# Antibody variants against a DjlA N-terminal domain protein

The target is the co-chaperone DjlA N-terminal domain-containing protein from Myxococcota.

Target sequence: MADSQFLTVIRIWAAMAWADGVLAEAEASALRRLISGAQLDEAEAEKARSFLESRTELGDDGLAEMSPDAKQGIYKAACRMAALDREVAQSERTMLVKLRDALGLSLDSAREIEAGVPGVTVS

Starting antibody Fv, numbered sequentially along each chain: VH: QVQLVQSGAEVKKPGSSVKVSCKASGYILDDDFIHWVRQAPGQGLEWMGEILPVVDITDYNQRFKGRVTITADESTSTAYMELSSLRSEDTAVYYCARLIFPEEFEDSIWGQGTLVTVSS VL: DIVMTQTPLSLSVTPGQPASISCRSSQSLLLSDGYNRLHWYLQKPGQSPQLLIYEASNRASGVPDRFSGSGSGTDFTLKISRVEAEDVGVYYCMQSYKRPLTFGQGTKLEIK

Predicted structure:
């Protein structure tokens, strides 16, 4: 069964946070806040907690089924996560390119989103 | 300093719509859920739905059968709740709130409430 | 939907006396992490609700120690060891176990 939309958002944020193999405390705190507020069921909550414990793969589960607006919002959220506690690392830039492609965002849309997030430079 | 400030009271006719605003001050709206809860006069609390503003993803109480729409404008740190096809039973105080339940997020923040009166 | 049932619906208490409010859920609110998704709010006259107790037994910031919560699974209790005039209002339990979030009917506490 496909992940719920909230679990999908949490997974994508976790993948961004783990992009360089280290989960910084600012990123971990943001993830804990999202997990606590999502009212996930038992199975989803267990899965979400595992995202804090080890590197999380980006994957494409649930992405194709999202609306165009949700895809743009997810990319914006990923940009914000990447910029939380420092300028965007190269590993996070690489992950943002992968996410942009997986979401099927036009280059113009992605660049507009990036311009709206301080400290984000992808391409 | 962290506050949710709602728009003022409204009087509406049956069949119309109302849109209540909820502006966050002292923090950024986009990394936690905003919930909407209503309370009819002399009645209890009823959860209407929620939004995660950063991704514009919502979930609604099905009791409203598609009459409720929750949106957010992160550029203004404002969430909105629109209730359509108003009935007299929709007369209530409408609250926006952030609900925080884990130990590290022990506080909740509620707006001051917005009275919506539906009358002929 | 998870039904939350509070008893009593109304309390009239002499200042200095204890009060106890029960909340029962139609299914368990306990997740595998060991925490109950049950919370207590107080709505004082003319005010928005305020959090008193989260996860069944933890007092929120600034809440006096005369308030305590207990219970697990489906049966929960809020106790006030000595009621004060400022405690008047309506008390609600709420579950965050699954959507839709649901509240008890409320318990109105008055001073005799």

All structures and binding changes described here are computational predictions, unconfirmed by measurement.

## 1. Heavy-chain D31M/F33Q

In CDR-H1, Asp31 grazes target Arg33 and Leu34, while Phe33 rests against target Phe6, Gly37 and Ala38. The predicted effect of replacing both is negative, so the starting design remains the incumbent. The variant cannot be placed reliably on the target. Lost aromatic packing is a plausible cause, although this pair does not separate the two substitutions.

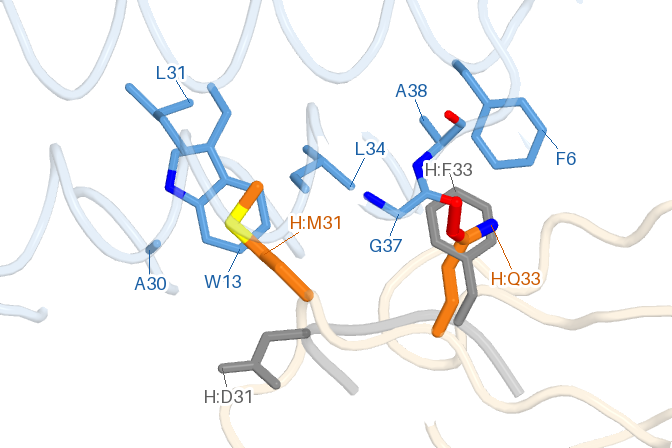
Heavy-chain D31M/F33Q near target Phe6, Trp13, Leu34, Gly37 and Ala38, with old side chains gray, new ones orange and target residues blue. Dashes in these pictures mark polar contacts in a single prediction; the discussion ignores those that don't recur across predictions.

## 2. Heavy-chain L52I

Leu52 in CDR-H2 lies against target Phe6 and Leu34. With isoleucine, the predicted effect is neutral, and the incumbent stays. Ile52 keeps only the Phe6 contact, but heavy-chain Phe33 picks up target Leu34, suggesting that neighboring hydrophobic residues can share this surface.

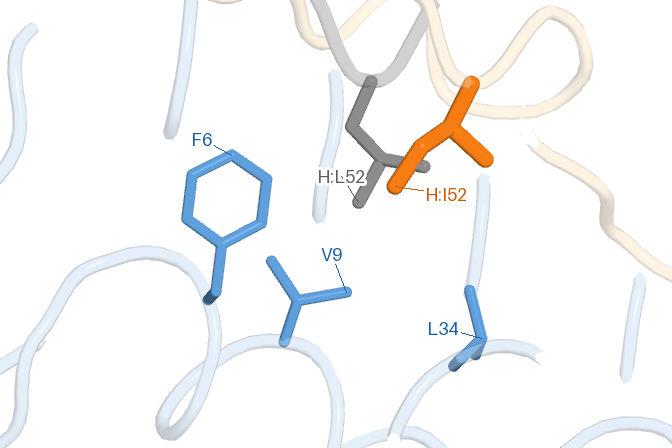
Heavy-chain L52I beside target Phe6, Val9 and Leu34.

## 3. Heavy-chain E104Q

Glu104 in CDR-H3 only brushes target Arg32. Removing its charge has a neutral predicted effect and is not carried forward. Gln104 contacts and hydrogen-bonds to target Ser29, a bond that may do little more than replace one with water.

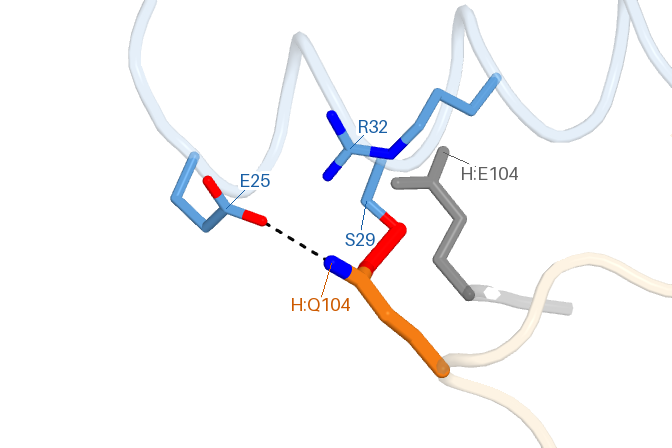
Heavy-chain E104Q near target Glu25, Ser29 and Arg32, with the old binder overlaid on the new pose.

## 4. Heavy-chain F105Q

Phe105, also in CDR-H3, makes marginal contact with target Ser29 and Arg32. Predicted binding is essentially unchanged by glutamine, and the incumbent stands. Gln105 has no stable partner on the target, so the ring probably contributes little in this design.

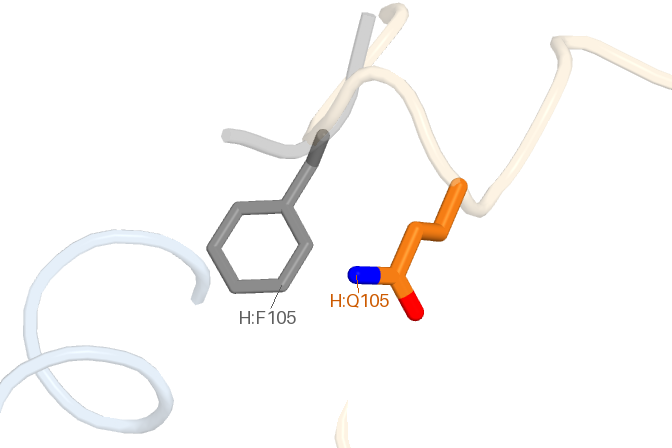
Heavy-chain F105Q, with the old binder superimposed on the new pose.

## 5. Heavy-chain D31N/D32N

Two CDR-H1 acids become amides: Asp31, which skims target Arg33 and Leu34, and Asp32, which leans on that arginine. The predicted effect is neutral, and neither is kept. Both asparagines contact target Arg33, and Asn31 also reaches target Trp13. The two negative charges appear dispensable in this background.

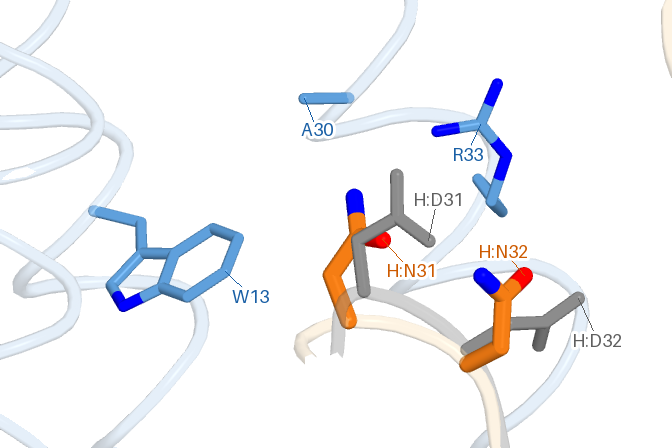
Heavy-chain D31N/D32N with target Trp13, Ala30 and Arg33.

## 6. Heavy-chain D56H

Asp56 in CDR-H2 sits close to another negative charge, target Asp69. Histidine has a positive predicted effect, and this variant becomes the incumbent. His56 touches Asp69 only lightly, so the gain most likely comes from relieving repulsion between the two carboxylates.

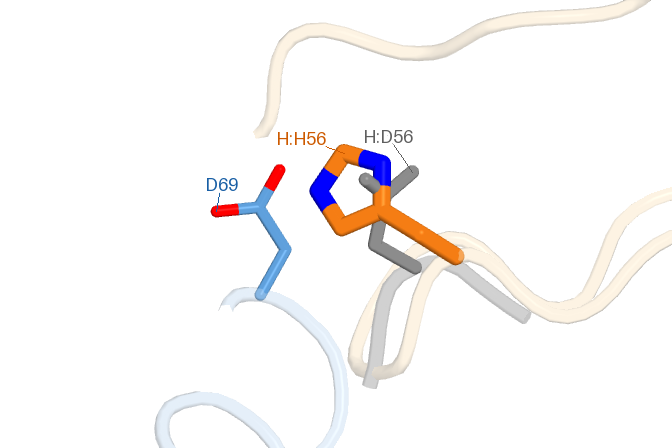
Heavy-chain D56H next to target Asp69.

## 7. Heavy-chain F33L

In the incumbent, Phe33 of CDR-H1 covers target Phe6, Leu34, Gly37 and Ala38. For leucine the predicted effect is negative, and phenylalanine stays. Leu33 holds on to Phe6 and Gly37 but loses Leu34 and Ala38. Hydrophobicity alone seems insufficient: small glycine and alanine residues leave a surface that a broad, flat ring can cover more fully.

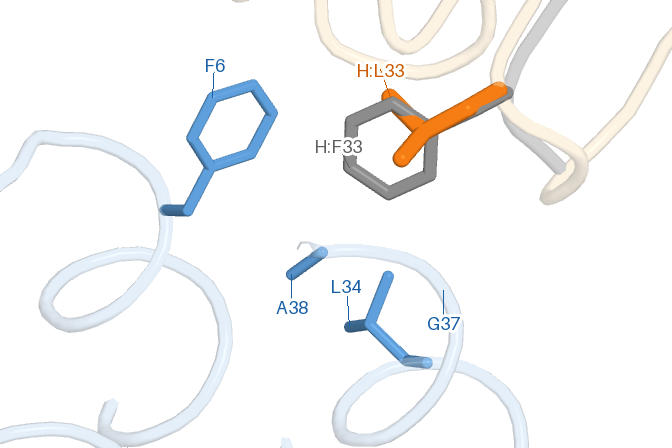
Heavy-chain F33L among target Phe6, Leu34, Gly37 and Ala38.

## 8. Heavy-chain I28Q

Ile28 in CDR-H1 just reaches target Arg80. The substitution is neutral in the prediction and is not adopted. Gln28 makes no lasting target contact, consistent with a peripheral position that tolerates a polar side chain.

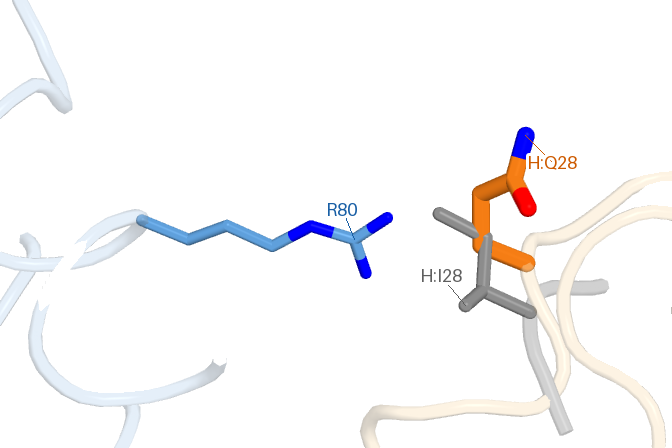
Heavy-chain I28Q near target Arg80.

## 9. Heavy-chain P102S

Pro102 in CDR-H3 presses against target Arg33 and Ser36. The predicted effect of serine is strongly positive, and it joins His56 in the incumbent. Ser102 merely grazes Ser36, and heavy-chain Ile100 loses its contact with target Gly37, so the contacts do not explain the gain. Removing proline's backbone constraint may let the loop settle more favorably.

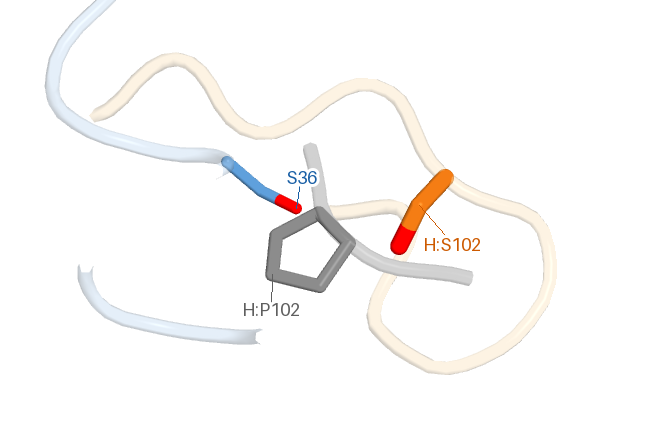
Heavy-chain P102S beside target Ser36, with the old binder overlaid on the new pose.

## 10. Light-chain Y35N/Y97K

Tyr35 in CDR-L1 has no persistent target contact, whereas Tyr97 in CDR-L3 touches and hydrogen-bonds to target Glu42. Together the substitutions have a positive predicted effect, and both enter the incumbent.

Asn35 likewise finds no steady partner. Lys97 lies against Glu42, forming a salt bridge and a hydrogen bond between their backbones. Light-chain Arg99 gains a salt bridge to target Asp41, and light-chain Ser32 a hydrogen bond to target Glu46. Better charge matching along this acidic stretch is the likely reason, though neither substitution is tested alone.

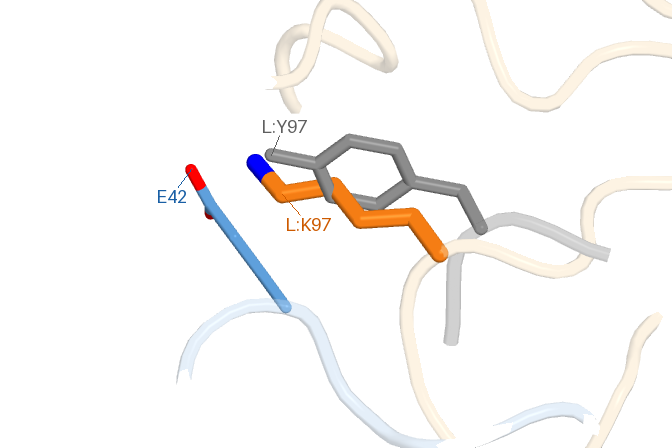
Light-chain Y97K with target Glu42.

## 11. Heavy-chain D31E/H35Q

Within CDR-H1, Asp31 now forms a salt bridge with target Arg80, while His35 contacts target Gln39 and hydrogen-bonds to the backbone of target Gly37. The pair's predicted effect is neutral, leaving the incumbent in place. Glu31 rests on target Trp13 instead, and Gln35 loses steady contact. Gains elsewhere, including a hydrogen bond from heavy-chain Ser102 to target Ser36, may offset the losses.

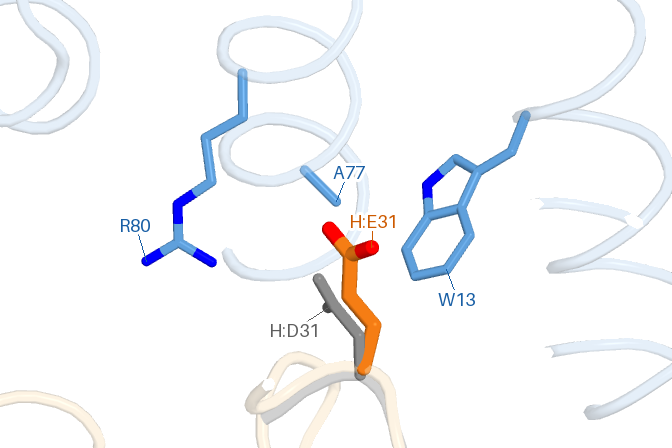
Heavy-chain D31E near target Trp13, Ala77 and Arg80.

## 12. Light-chain K98P

Lys98 in CDR-L3 has only glancing contact with target Asp41. Proline leaves predicted binding about the same and is not retained. Pro98 is similarly marginal, which suggests that a positive charge near the acidic stretch adds little unless it engages a partner.

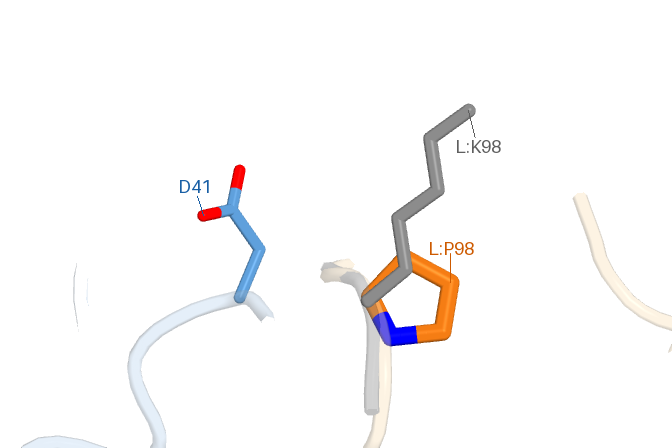
Light-chain K98P beside target Asp41.

## 13. Heavy-chain D32S/L52N

Asp32 in CDR-H1 now makes a salt bridge with target Arg33, and Leu52 in CDR-H2 nestles against target Trp13 and Leu34. Here the predicted effect is strongly negative, and the incumbent holds.

Ser32 has no stable contact, Asn52 scarcely reaches Leu34, and heavy-chain His35 loses its hold on target Gly37 and Gln39. Placing a polar amide on a hydrophobic patch is probably costly, which would fit the earlier tolerance of isoleucine. The lost salt bridge may also matter, and the two effects cannot be separated.

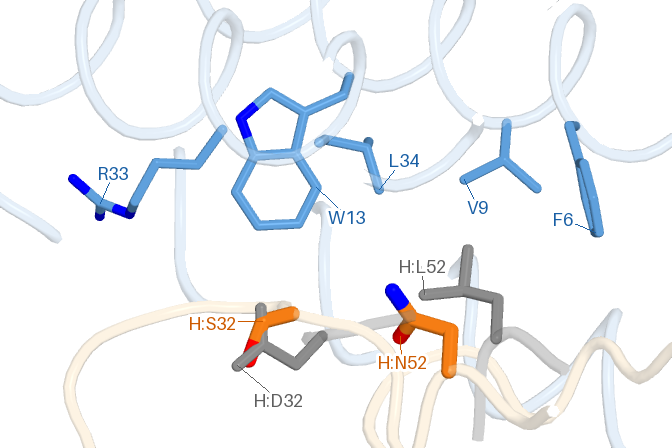
Heavy-chain D32S/L52N with target Phe6, Val9, Trp13, Arg33 and Leu34.

## 14. Heavy-chain V55I

Val55 in CDR-H2 fits among target Val9, Trp13, Gly73 and Ile74. Enlarging it by one carbon gives a negative predicted effect, so valine remains. Ile55 keeps these contacts except for Trp13, which heavy-chain Leu52 also loses. The site may be too tight to accept extra bulk without shifting the loop.

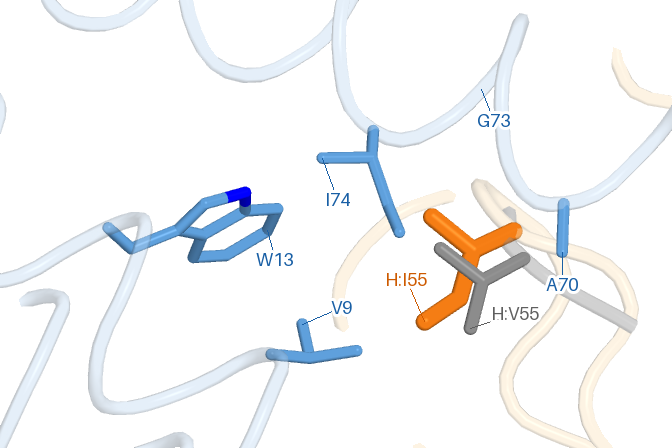
Heavy-chain V55I among target Val9, Trp13, Ala70, Gly73 and Ile74.

## 15. Heavy-chain D31Q/light-chain S32R

Heavy-chain Asp31 pairs with target Arg80, and light-chain Ser32, in CDR-L1, hydrogen-bonds to target Glu46. The combined predicted effect is neutral, and neither substitution is kept. Light-chain Arg32 forms a salt bridge with Glu46 and a backbone hydrogen bond to target Glu42, while heavy-chain Gln31 only skims the target. One salt bridge gained may balance another lost.

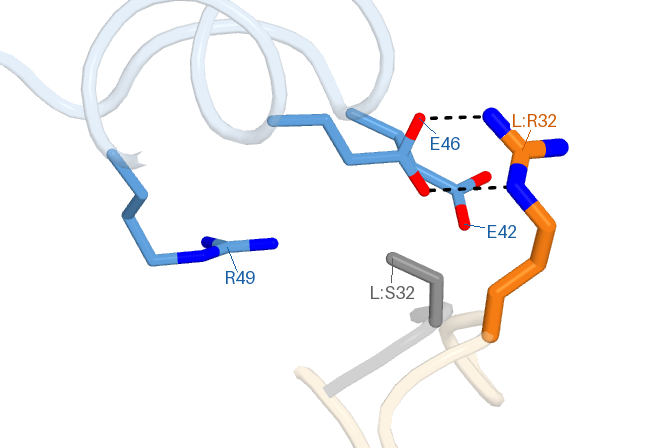
Light-chain S32R near target Glu42, Glu46 and Arg49.

## 16. Heavy-chain F105Y

Phe105 in CDR-H3 now lies along target Arg32 and Arg33. Adding a hydroxyl has a neutral predicted effect, and the incumbent is unchanged. Tyr105 contacts target Arg33 and Gly37, and its loop neighbors gain hydrogen bonds, but heavy-chain His35 loses its contacts. These changes plausibly cancel.

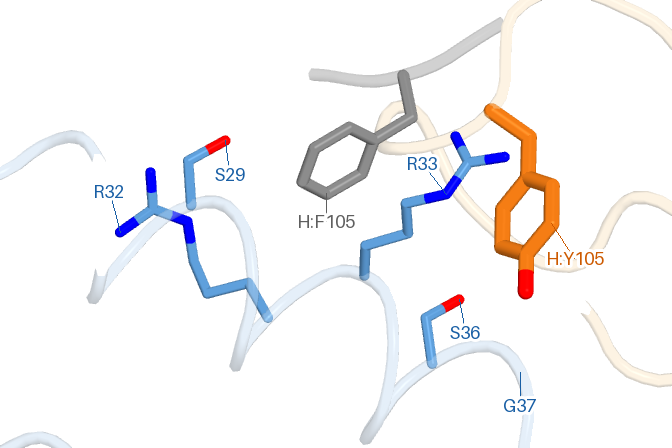
Heavy-chain F105Y with target Ser29, Arg32, Arg33, Ser36 and Gly37.

## The best design and what the predictions favor

The top-ranked design carries heavy-chain D56H/P102S and light-chain Y35N/Y97K. Its predicted binding is far better than that of the start, and its interface is modelled with confidence.

Final sequence: VH: QVQLVQSGAEVKKPGSSVKVSCKASGYILDDDFIHWVRQAPGQGLEWMGEILPVVHITDYNQRFKGRVTITADESTSTAYMELSSLRSEDTAVYYCARLIFSEEFEDSIWGQGTLVTVSS VL: DIVMTQTPLSLSVTPGQPASISCRSSQSLLLSDGNNRLHWYLQKPGQSPQLLIYEASNRASGVPDRFSGSGSGTDFTLKISRVEAEDVGVYYCMQSKKRPLTFGQGTKLEIK

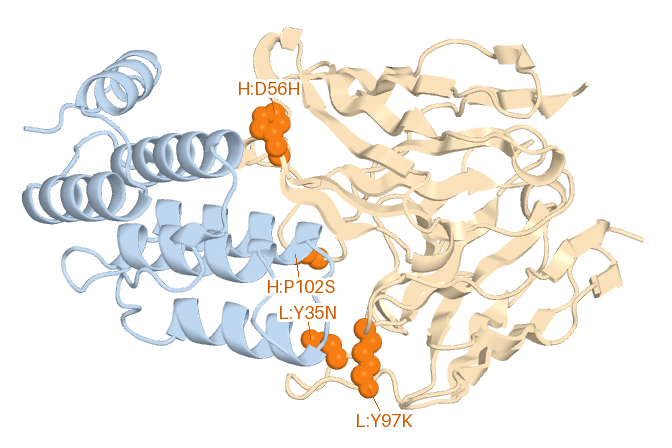
The whole final complex, with the target pale blue, the binder pale orange and side chains that differ from the start as orange spheres.

The predictions favor a closely fitted hydrophobic center over target Phe6, Val9, Trp13 and Leu34. On the heavy chain, that means an aromatic ring at position 33, an aliphatic residue such as leucine at 52 and a compact valine at 55. Heavy-chain Val54 and Ile57 extend this packing but are untested.

Around that center, they favor compatible charges. Heavy-chain position 56 does better with histidine than aspartate opposite target Asp69. Light-chain Lys97, assessed only together with Asn35, joins light-chain Arg99 in pairing with target Asp41, Glu42 and Glu44. Heavy-chain Asp30, Asp31 and Asp32 face target Lys76, Arg80 and Arg33, although position 31 accepts several polar replacements in paired variants. In CDR-H3, serine is strongly preferred to proline at 102, while the substitutions tried at 104 and 105 make little difference.

On the heavy chain, the predictions argue against an acid at 56, a smaller side chain at 33, extra bulk at 55, and making 52 polar while also removing the salt bridge at 32.